The starting design is a 90-residue minibinder with three helices, set against a mostly helical LXG domain-containing protein from Enterococcus. Nothing here has been tested at the bench: the structures and every effect on binding are computed.

Target sequence: MGYELKVKTEALMEQKDGLKNGFLSIHNGLVNIEKALTDIESKGYQGMAADSLTELMEVIKSDVIAPTDRYNDLVLSSLNATFETFNQL

Starting binder sequence: DNASESFFELAEKILAAIAEEEDEDNEEEKKVAKKIVKVLKKIVKTNVELFENPKKQKKLIKKLNKLFKEAEKLIAEFAEIEEEEEEEED

The two are predicted to dock like this:
């Protein structure tokens, strides 16, 4: 492995680690929002605004959080496969 | 994938419904609920932009984290308003 390839591999590992941390932060942020909206639902607040937020929470859970997690996992898996390729001698 | 389209459709229906009830006494609650929906729209839109623009990932993740904090603050504010309304009957 030449010097130039070693530098590219180190840069790719740094990118992978930084992106992994960013995706974890996105997952935690979305889950925290879902939990906050679930707390509103569990307290049984009445009114159009509370009902609307509860309905929106269900759509976020199924249509935003789940696909986001699948997409983020695919991106990290692709980067890891590329990293493993560069690690071969 | 069209997963986020159902979110945007519902969000627009909710904003329109809130606008129809401008004359109700719950002005503060409606204002905060409207802000929550708008921030959630920004979050989903920025998340979609992240998928479409891999070169902007660091910038968009930083923007998302800021929006998450704003949404959590607004949702907590909404819950405080609801609790005050529930306690008036005591």
């Amino acid at each position: 492995m030449g010097y130039e390839l070693k530098v590219k591999t180190e840069a790719l590992m740094e990118q992978k680690d930084g992106l992994k941390n960013g995706f974890l932060s996105i997952h935690n942020g979305l889950v925290n929002i879902e939990k906050a909206l679930t707390d509103i639902e569990s307290k049984g607040y009445q009114g159009m605004a509370a009902d609307s937020l509860t309905e929106l929470m269900e759509v976020i859970k199924s249509d935003v959080i789940a696909p986001t997690d699948r997409y983020n996992d695919l991106v990290l898996s692709s980067l890891n496969a590329t990293f493993e390729t560069f690690n071969q001698l | 994938d069209n997963a986020s389209e159902s979110f945007f459709e519902l969000a627009e229906k909710i904003l329109a419904a809130i606008a129809e009830e401008e004359d109700e006494d719950n002005e503060e609650e409606k204002k905060v609920a409207k802000k929550i929906v708008k921030v959630l729209k920004k979050i989903v839109k920025t998340n979609v932009e992240l998928f479409e623009n891999p070169k902007k990932q660091k910038k968009l993740i930083k923007k998302l984290n800021k929006l998450f904090k704003e949404a959590e603050k607004l949702i907590a504010e909404f819950a405080e308003i609801e609790e005050e309304e529930e306690e008036e009957e005591d």

The binder's first helix lays Phe7, Leu10 and Ile14 along the target's stretch from Ser52 to Ile60. Its second sets Ile36, Leu40 and Val44 against hydrophobic target side chains and reaches the target's Tyr71 with Phe51. The third runs from the target's Leu19 to its Tyr45 loop, presenting Ile61, Leu64, Phe68, Ile75 and Phe78. Each mutant is made from, and compared with, the best design so far, called the incumbent.

## Mutant 1: E83I

E83I is likely a major setback. The binder's Glu83, late in the third helix, forms a salt bridge with the target's Lys43 and both hydrogen-bonds to and rests against its Tyr45. Isoleucine can make neither polar interaction, which may be why the mutant finds no reliable placement on the target. Glu83 stays.

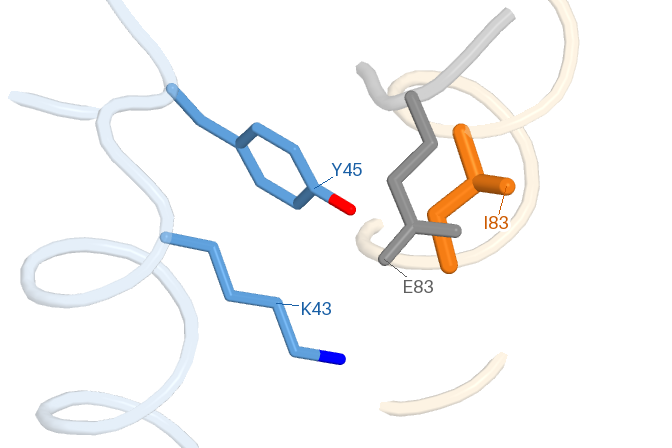
E83I beside the target's Lys43 and Tyr45, with the old side chain in gray, the new one in orange and target residues in blue. Each close-up shows one of several predicted models, with close polar atoms joined by dashes; only those that persist from model to model count as bonds in the text.

## Mutant 2: E72A

It would seem that E72A leaves predicted affinity for the target much lower. Glu72, in the binder's third helix, only grazes the target's Gly29, Asn32 and Ile33, yet with alanine there the complex cannot be modelled with confidence. Such light contacts do not explain so large an effect. The edit is dropped.

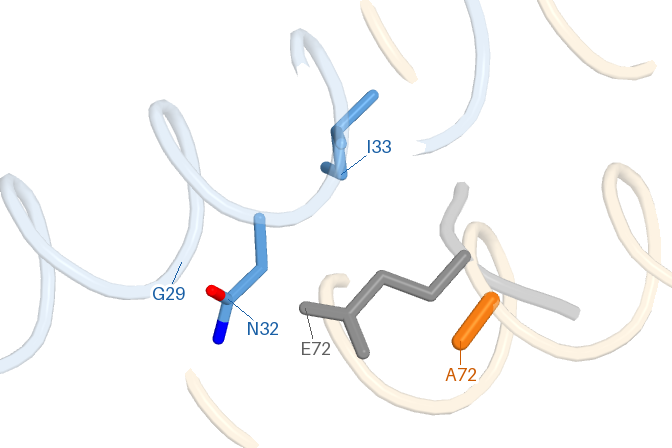
E72A with the target's Gly29, Asn32 and Ile33.

## Mutant 3: E29N

In this binder, E29N is predicted to reduce binding. Glu29, in the second helix, leans on the target's Ala49, whereas the shorter asparagine holds no consistent contact. Lost reach is a plausible cause, and a new contact between binder Leu40 and target Leu56 does not make up the difference. The incumbent stands.

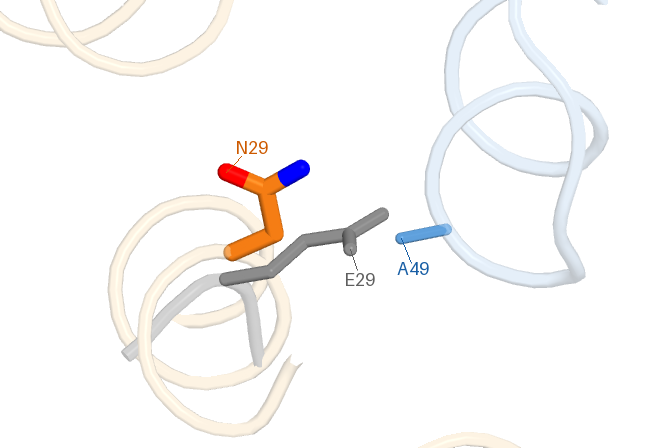
E29N next to the target's Ala49.

## Mutant 4: E83D

E83D in the binder strengthens modelled binding to the target. Aspartate keeps the hydrogen bond to the target's Tyr45, though in this model it gives up the packing on that ring and the salt bridge to Lys43. The binder's Glu86 also leaves Tyr45. These losses do not explain a gain, but the contrast with isoleucine suggests that the position needs a polar group able to bond to the tyrosine. This mutant becomes the incumbent.

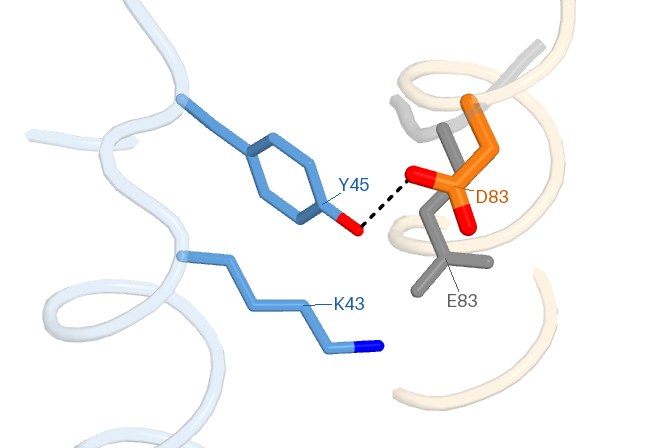
E83D with the target's Lys43 and Tyr45.

## Mutant 5: A3E+I75G

A3E+I75G is likely a severe setback. The binder's Ala3, just ahead of the first helix, only brushes the target's Asp63 and Pro67, while Ile75 in the third helix covers its Ala36, Leu37 and Ile40. The mutant has no dependable binding position. Glycine removes a hydrophobic side chain and tends to loosen helices, and the new glutamate could repel Asp63, so either edit might be responsible. Neither is kept.

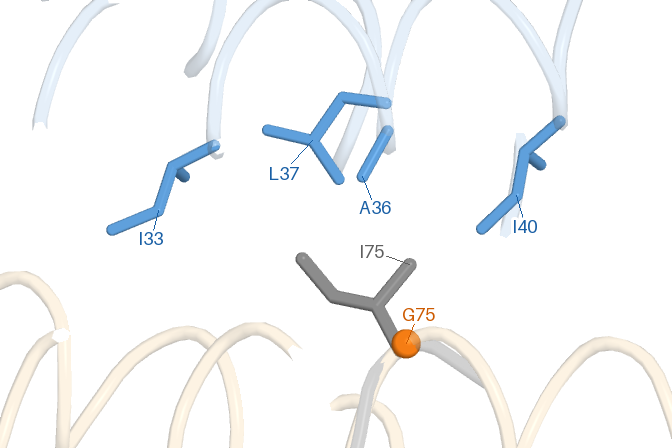
I75G, with the mutant laid onto the earlier design's pose, near the target's Ile33, Ala36, Leu37 and Ile40.

## Mutant 6: I61M+F78M

It would seem that I61M+F78M leaves expected affinity far lower. In the binder's third helix, Ile61 sits on the target's Gly22 and Ile26, and Phe78 nestles among its Ile40, Ala49, Ala50 and Leu53. With two methionines, no convincing complex emerges. Methionine is hydrophobic but flexible, so shape may matter at one or both sites. The incumbent is unchanged.

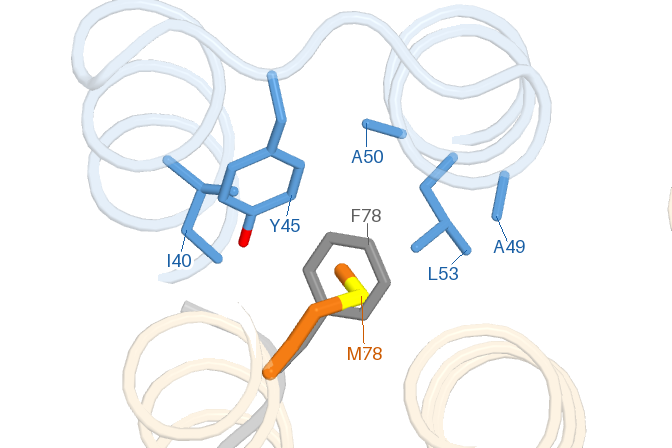
F78M among the target's Ile40, Tyr45, Ala49, Ala50 and Leu53.

## Mutant 7: S4N+S6G

In this binder, S4N+S6G boosts predicted binding. Both edits lie early in the first helix. Ser4 scarcely reaches the target's Asp63, but asparagine hydrogen-bonds to that residue's backbone. Ser6 had its own hydrogen bond to Asp63, whereas glycine just skims it and Val59. The binder's Phe7 also gains a contact with the target's Val64. The helix may be settling into a better fit, though neither edit can be credited alone. Both are carried forward.

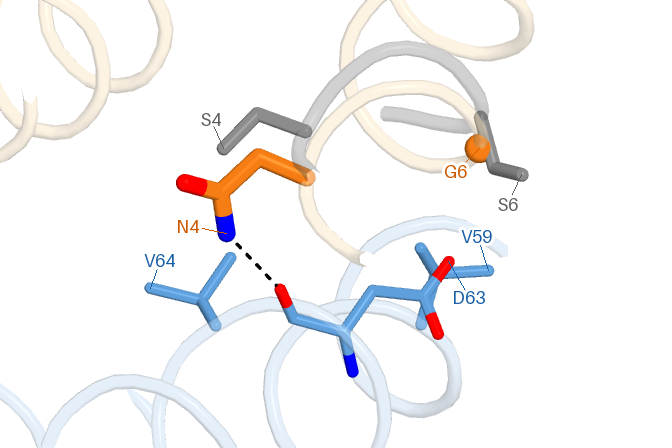
S4N and S6G with the target's Val59, Asp63 and Val64.

## Mutant 8: N47I+E82A

N47I+E82A in the binder is expected to weaken binding to the target sharply. Asn47, in the second helix, hydrogen-bonds to the target's Thr68; isoleucine trades that for packing against the target's Leu30. In the third helix, Ala82 still touches the target's Tyr45 as Glu82 did, but the binder's Ala79 loses contact with it. The missing hydrogen bond or the thinner cover on Tyr45 could be the cause. The pair is discarded.

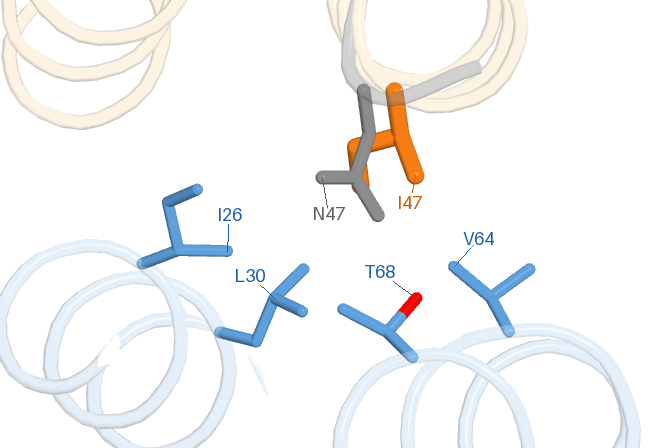
N47I with the target's Ile26, Leu30, Val64 and Thr68.

## Mutant 9: N4Y

N4Y is likely an improvement. The binder's Asn4 bonds to the backbone of the target's Asp63, whereas tyrosine lies against Val64 and Pro67 and hydrogen-bonds to Thr68. A ring with a polar tip seems well suited to this patch of nonpolar side chains beside a hydroxyl. The gain comes despite losses elsewhere, including binder Phe7's contact with target Ile60 and binder Phe51's backbone hydrogen bond to target Tyr71. Tyr4 joins the incumbent.

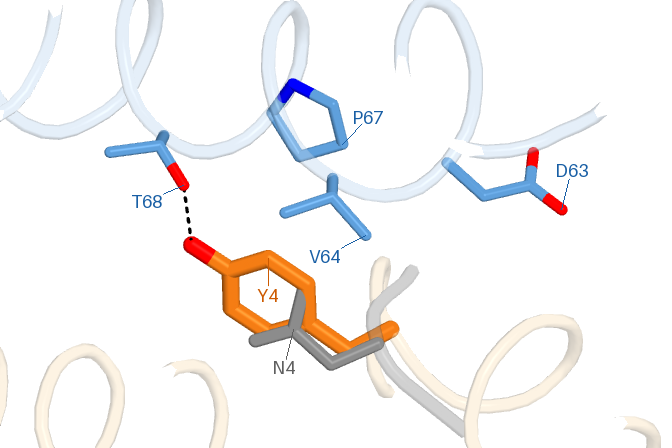
N4Y with the target's Asp63, Val64, Pro67 and Thr68.

## Mutant 10: E9K

It would seem that E9K leaves computed affinity about where it was. Neither glutamate nor lysine at this first-helix position makes lasting contact with the target, which probably explains why reversing the charge matters so little. Glu9 is retained.

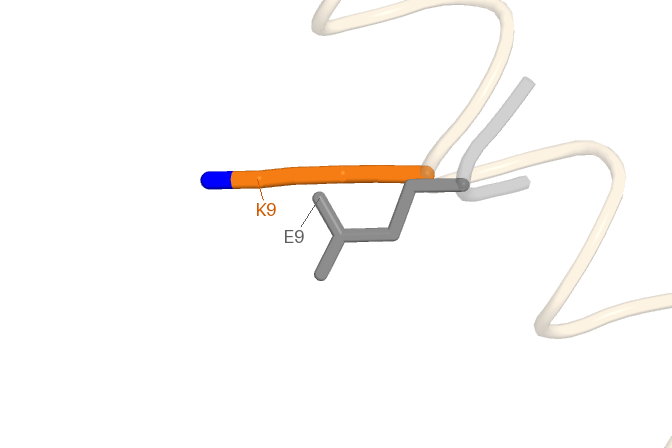
E9K, with no target residue close enough to be drawn.

## Mutant 11: F7K

In this binder, F7K greatly reduces predicted binding. Phe7, in the first helix, presses against the target's Leu56 and Val64, and with lysine the binder no longer docks convincingly. The likely reason is that a charged, flexible chain is a poor substitute for a ring on this hydrophobic surface. Phe7 stays.

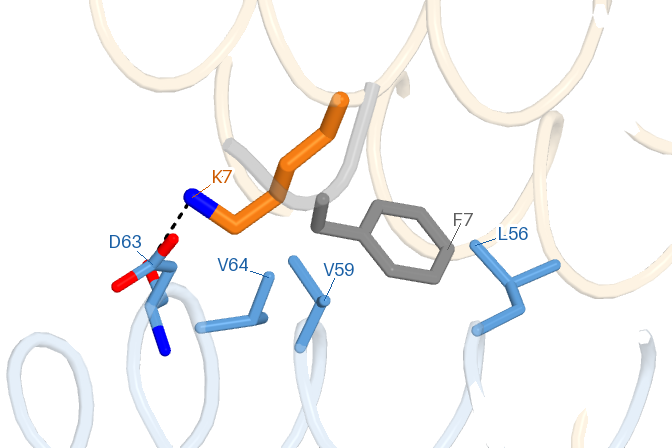
F7K with the target's Leu56, Val59, Asp63 and Val64.

## Mutant 12: L10P

L10P in the binder weakens modelled binding to the target. Leu10 spans the target's Glu55, Leu56 and Val59, while proline reaches only Val59. Other first-helix contacts shift too: Phe7 moves from the target's Leu56 to Val59, and Ile18 from its Met48 to Ser52. Proline lacks the backbone NH that a helix relies on, so distortion may add to the lost packing. The edit is not kept.

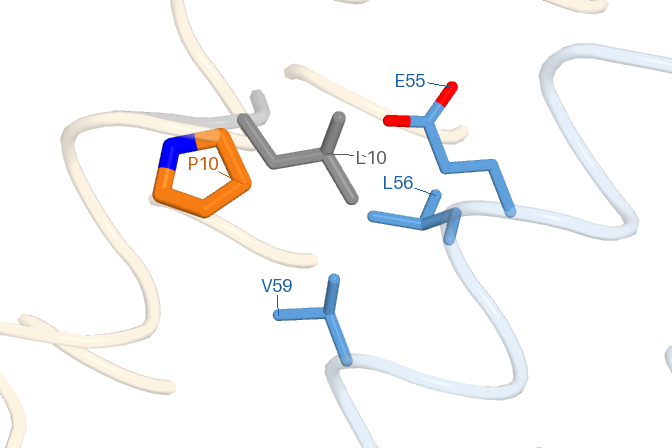
L10P against the target's Glu55, Leu56 and Val59.

## Mutant 13: L64Y+E72Y

L64Y+E72Y is likely a setback. In the binder's third helix, Tyr64 rests on the target's Ile26 just as leucine did. Tyr72 turns a glancing contact with the target's Asn32 and Ile33 into real packing and hydrogen-bonds to the backbone of its Gly29. However, binder Asn65 loses its hydrogen bond to target Ser25. The added bulk may displace the helix, though it is unclear which ring would be responsible. The incumbent holds.

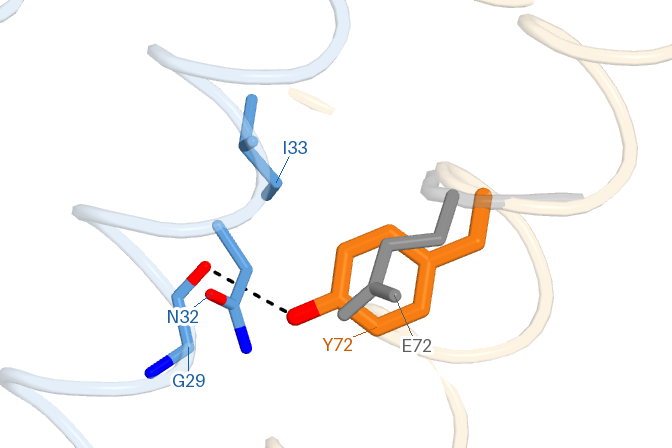
E72Y with the target's Gly29, Asn32 and Ile33.

## Mutant 14: K30E

It would seem that K30E leaves predicted affinity essentially unchanged. Lysine and glutamate at this second-helix position both lie against the target's Met48, suggesting that the contact uses the side chain's carbon stem rather than its charge. A new hydrogen bond from binder Asp1 to target Tyr71 brings no evident benefit. Lys30 remains.

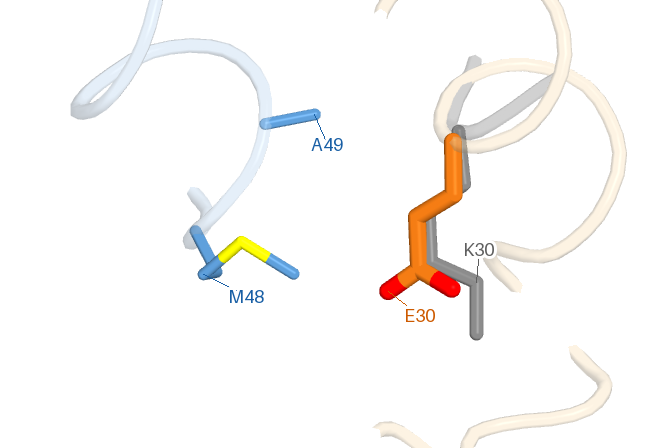
K30E beside the target's Met48 and Ala49.

## Mutant 15: L10R+I61F

In this binder, L10R+I61F is expected to reduce binding. Arg10 keeps leucine's contact with the target's Val59 but leaves Glu55 and Leu56, instead forming a hydrogen bond to Ser62 and a salt bridge to Asp63. Phe61 extends isoleucine's contact with the target's Gly22 to Leu19, Phe23 and Ile26. As with L10P, the binder's Phe7 leaves target Leu56 and its Ile18 leaves target Met48. That recurrence hints that Leu10 seats the first helix, although Phe61 may also contribute. Both edits are dropped.

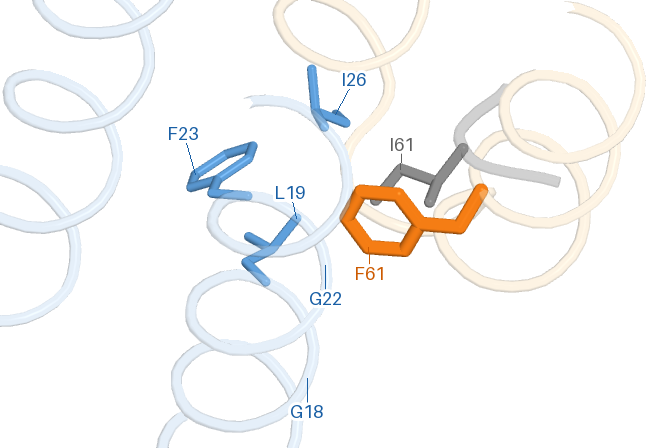
I61F with the target's Gly18, Leu19, Gly22, Phe23 and Ile26.

## Mutant 16: E72M

E72M in the binder leaves modelled binding to the target roughly as is. Methionine lies against the target's Asn32, Ile33 and Ala36, where glutamate only brushes the first two, but the extra packing yields no clear gain. Given the earlier result with alanine, side-chain length may matter more here than charge. Glu72 is retained.

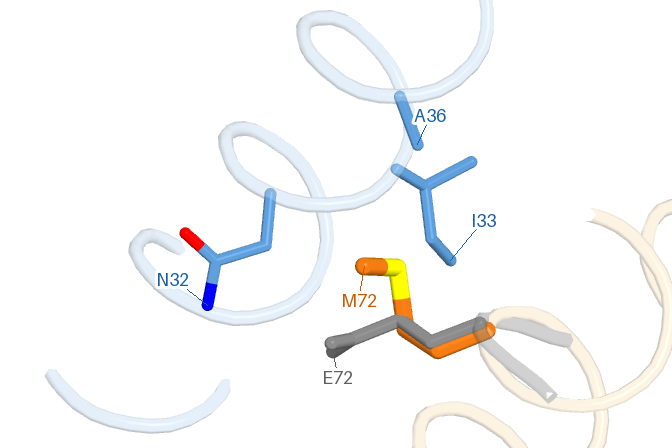
E72M with the target's Asn32, Ile33 and Ala36.

## The resulting design

The best design overall is mutant 9, which differs from the start by S4Y+S6G+E83D. It is predicted to bind far better than the starting design, and its interface is modelled with confidence.

Final binder sequence: DNAYEGFFELAEKILAAIAEEEDEDNEEEKKVAKKIVKVLKKIVKTNVELFENPKKQKKLIKKLNKLFKEAEKLIAEFAEIEDEEEEEED

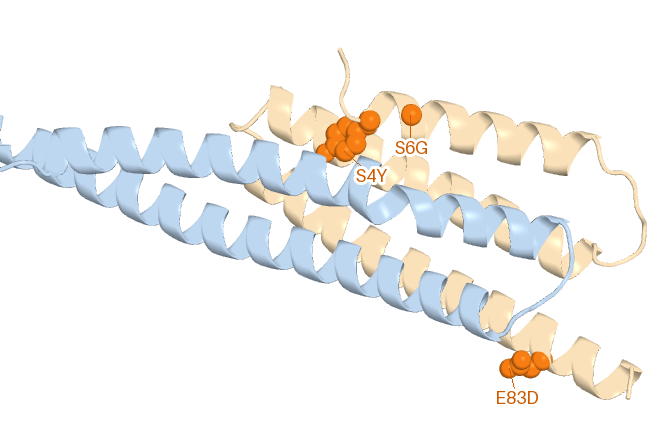
The whole final complex, with the target in pale blue, the binder in pale orange and the side chains that differ from the start as orange spheres.

## What this target wants

The predictions favor a long hydrophobic face with polar anchors near its ends. On the binder's first helix, they favor tyrosine at position 4, against the target's Val64, Pro67 and Thr68, with Phe7 and Leu10 covering the target's Leu56 and neighboring valines. On the third helix, Ile61, Leu64, Phe68, Ile75 and Phe78 cover the target from Gly22 to Leu53. These look worth preserving, though Phe68 is never edited and the others change only in paired edits.

At binder position 83, the models prefer an acid that hydrogen-bonds to the target's Tyr45, with aspartate ahead of glutamate. They also favor keeping Glu29 and a long side chain at 72, and more tentatively Asn47. Binder positions 9 and 30 tolerate charge reversal.

The predictions argue against lysine at binder position 7, proline at 10, asparagine at 29, alanine at 72 and isoleucine at 83. They also caution against adding contacts for their own sake, since mutants that gain new ones while displacing established packing or hydrogen bonds often fare worse.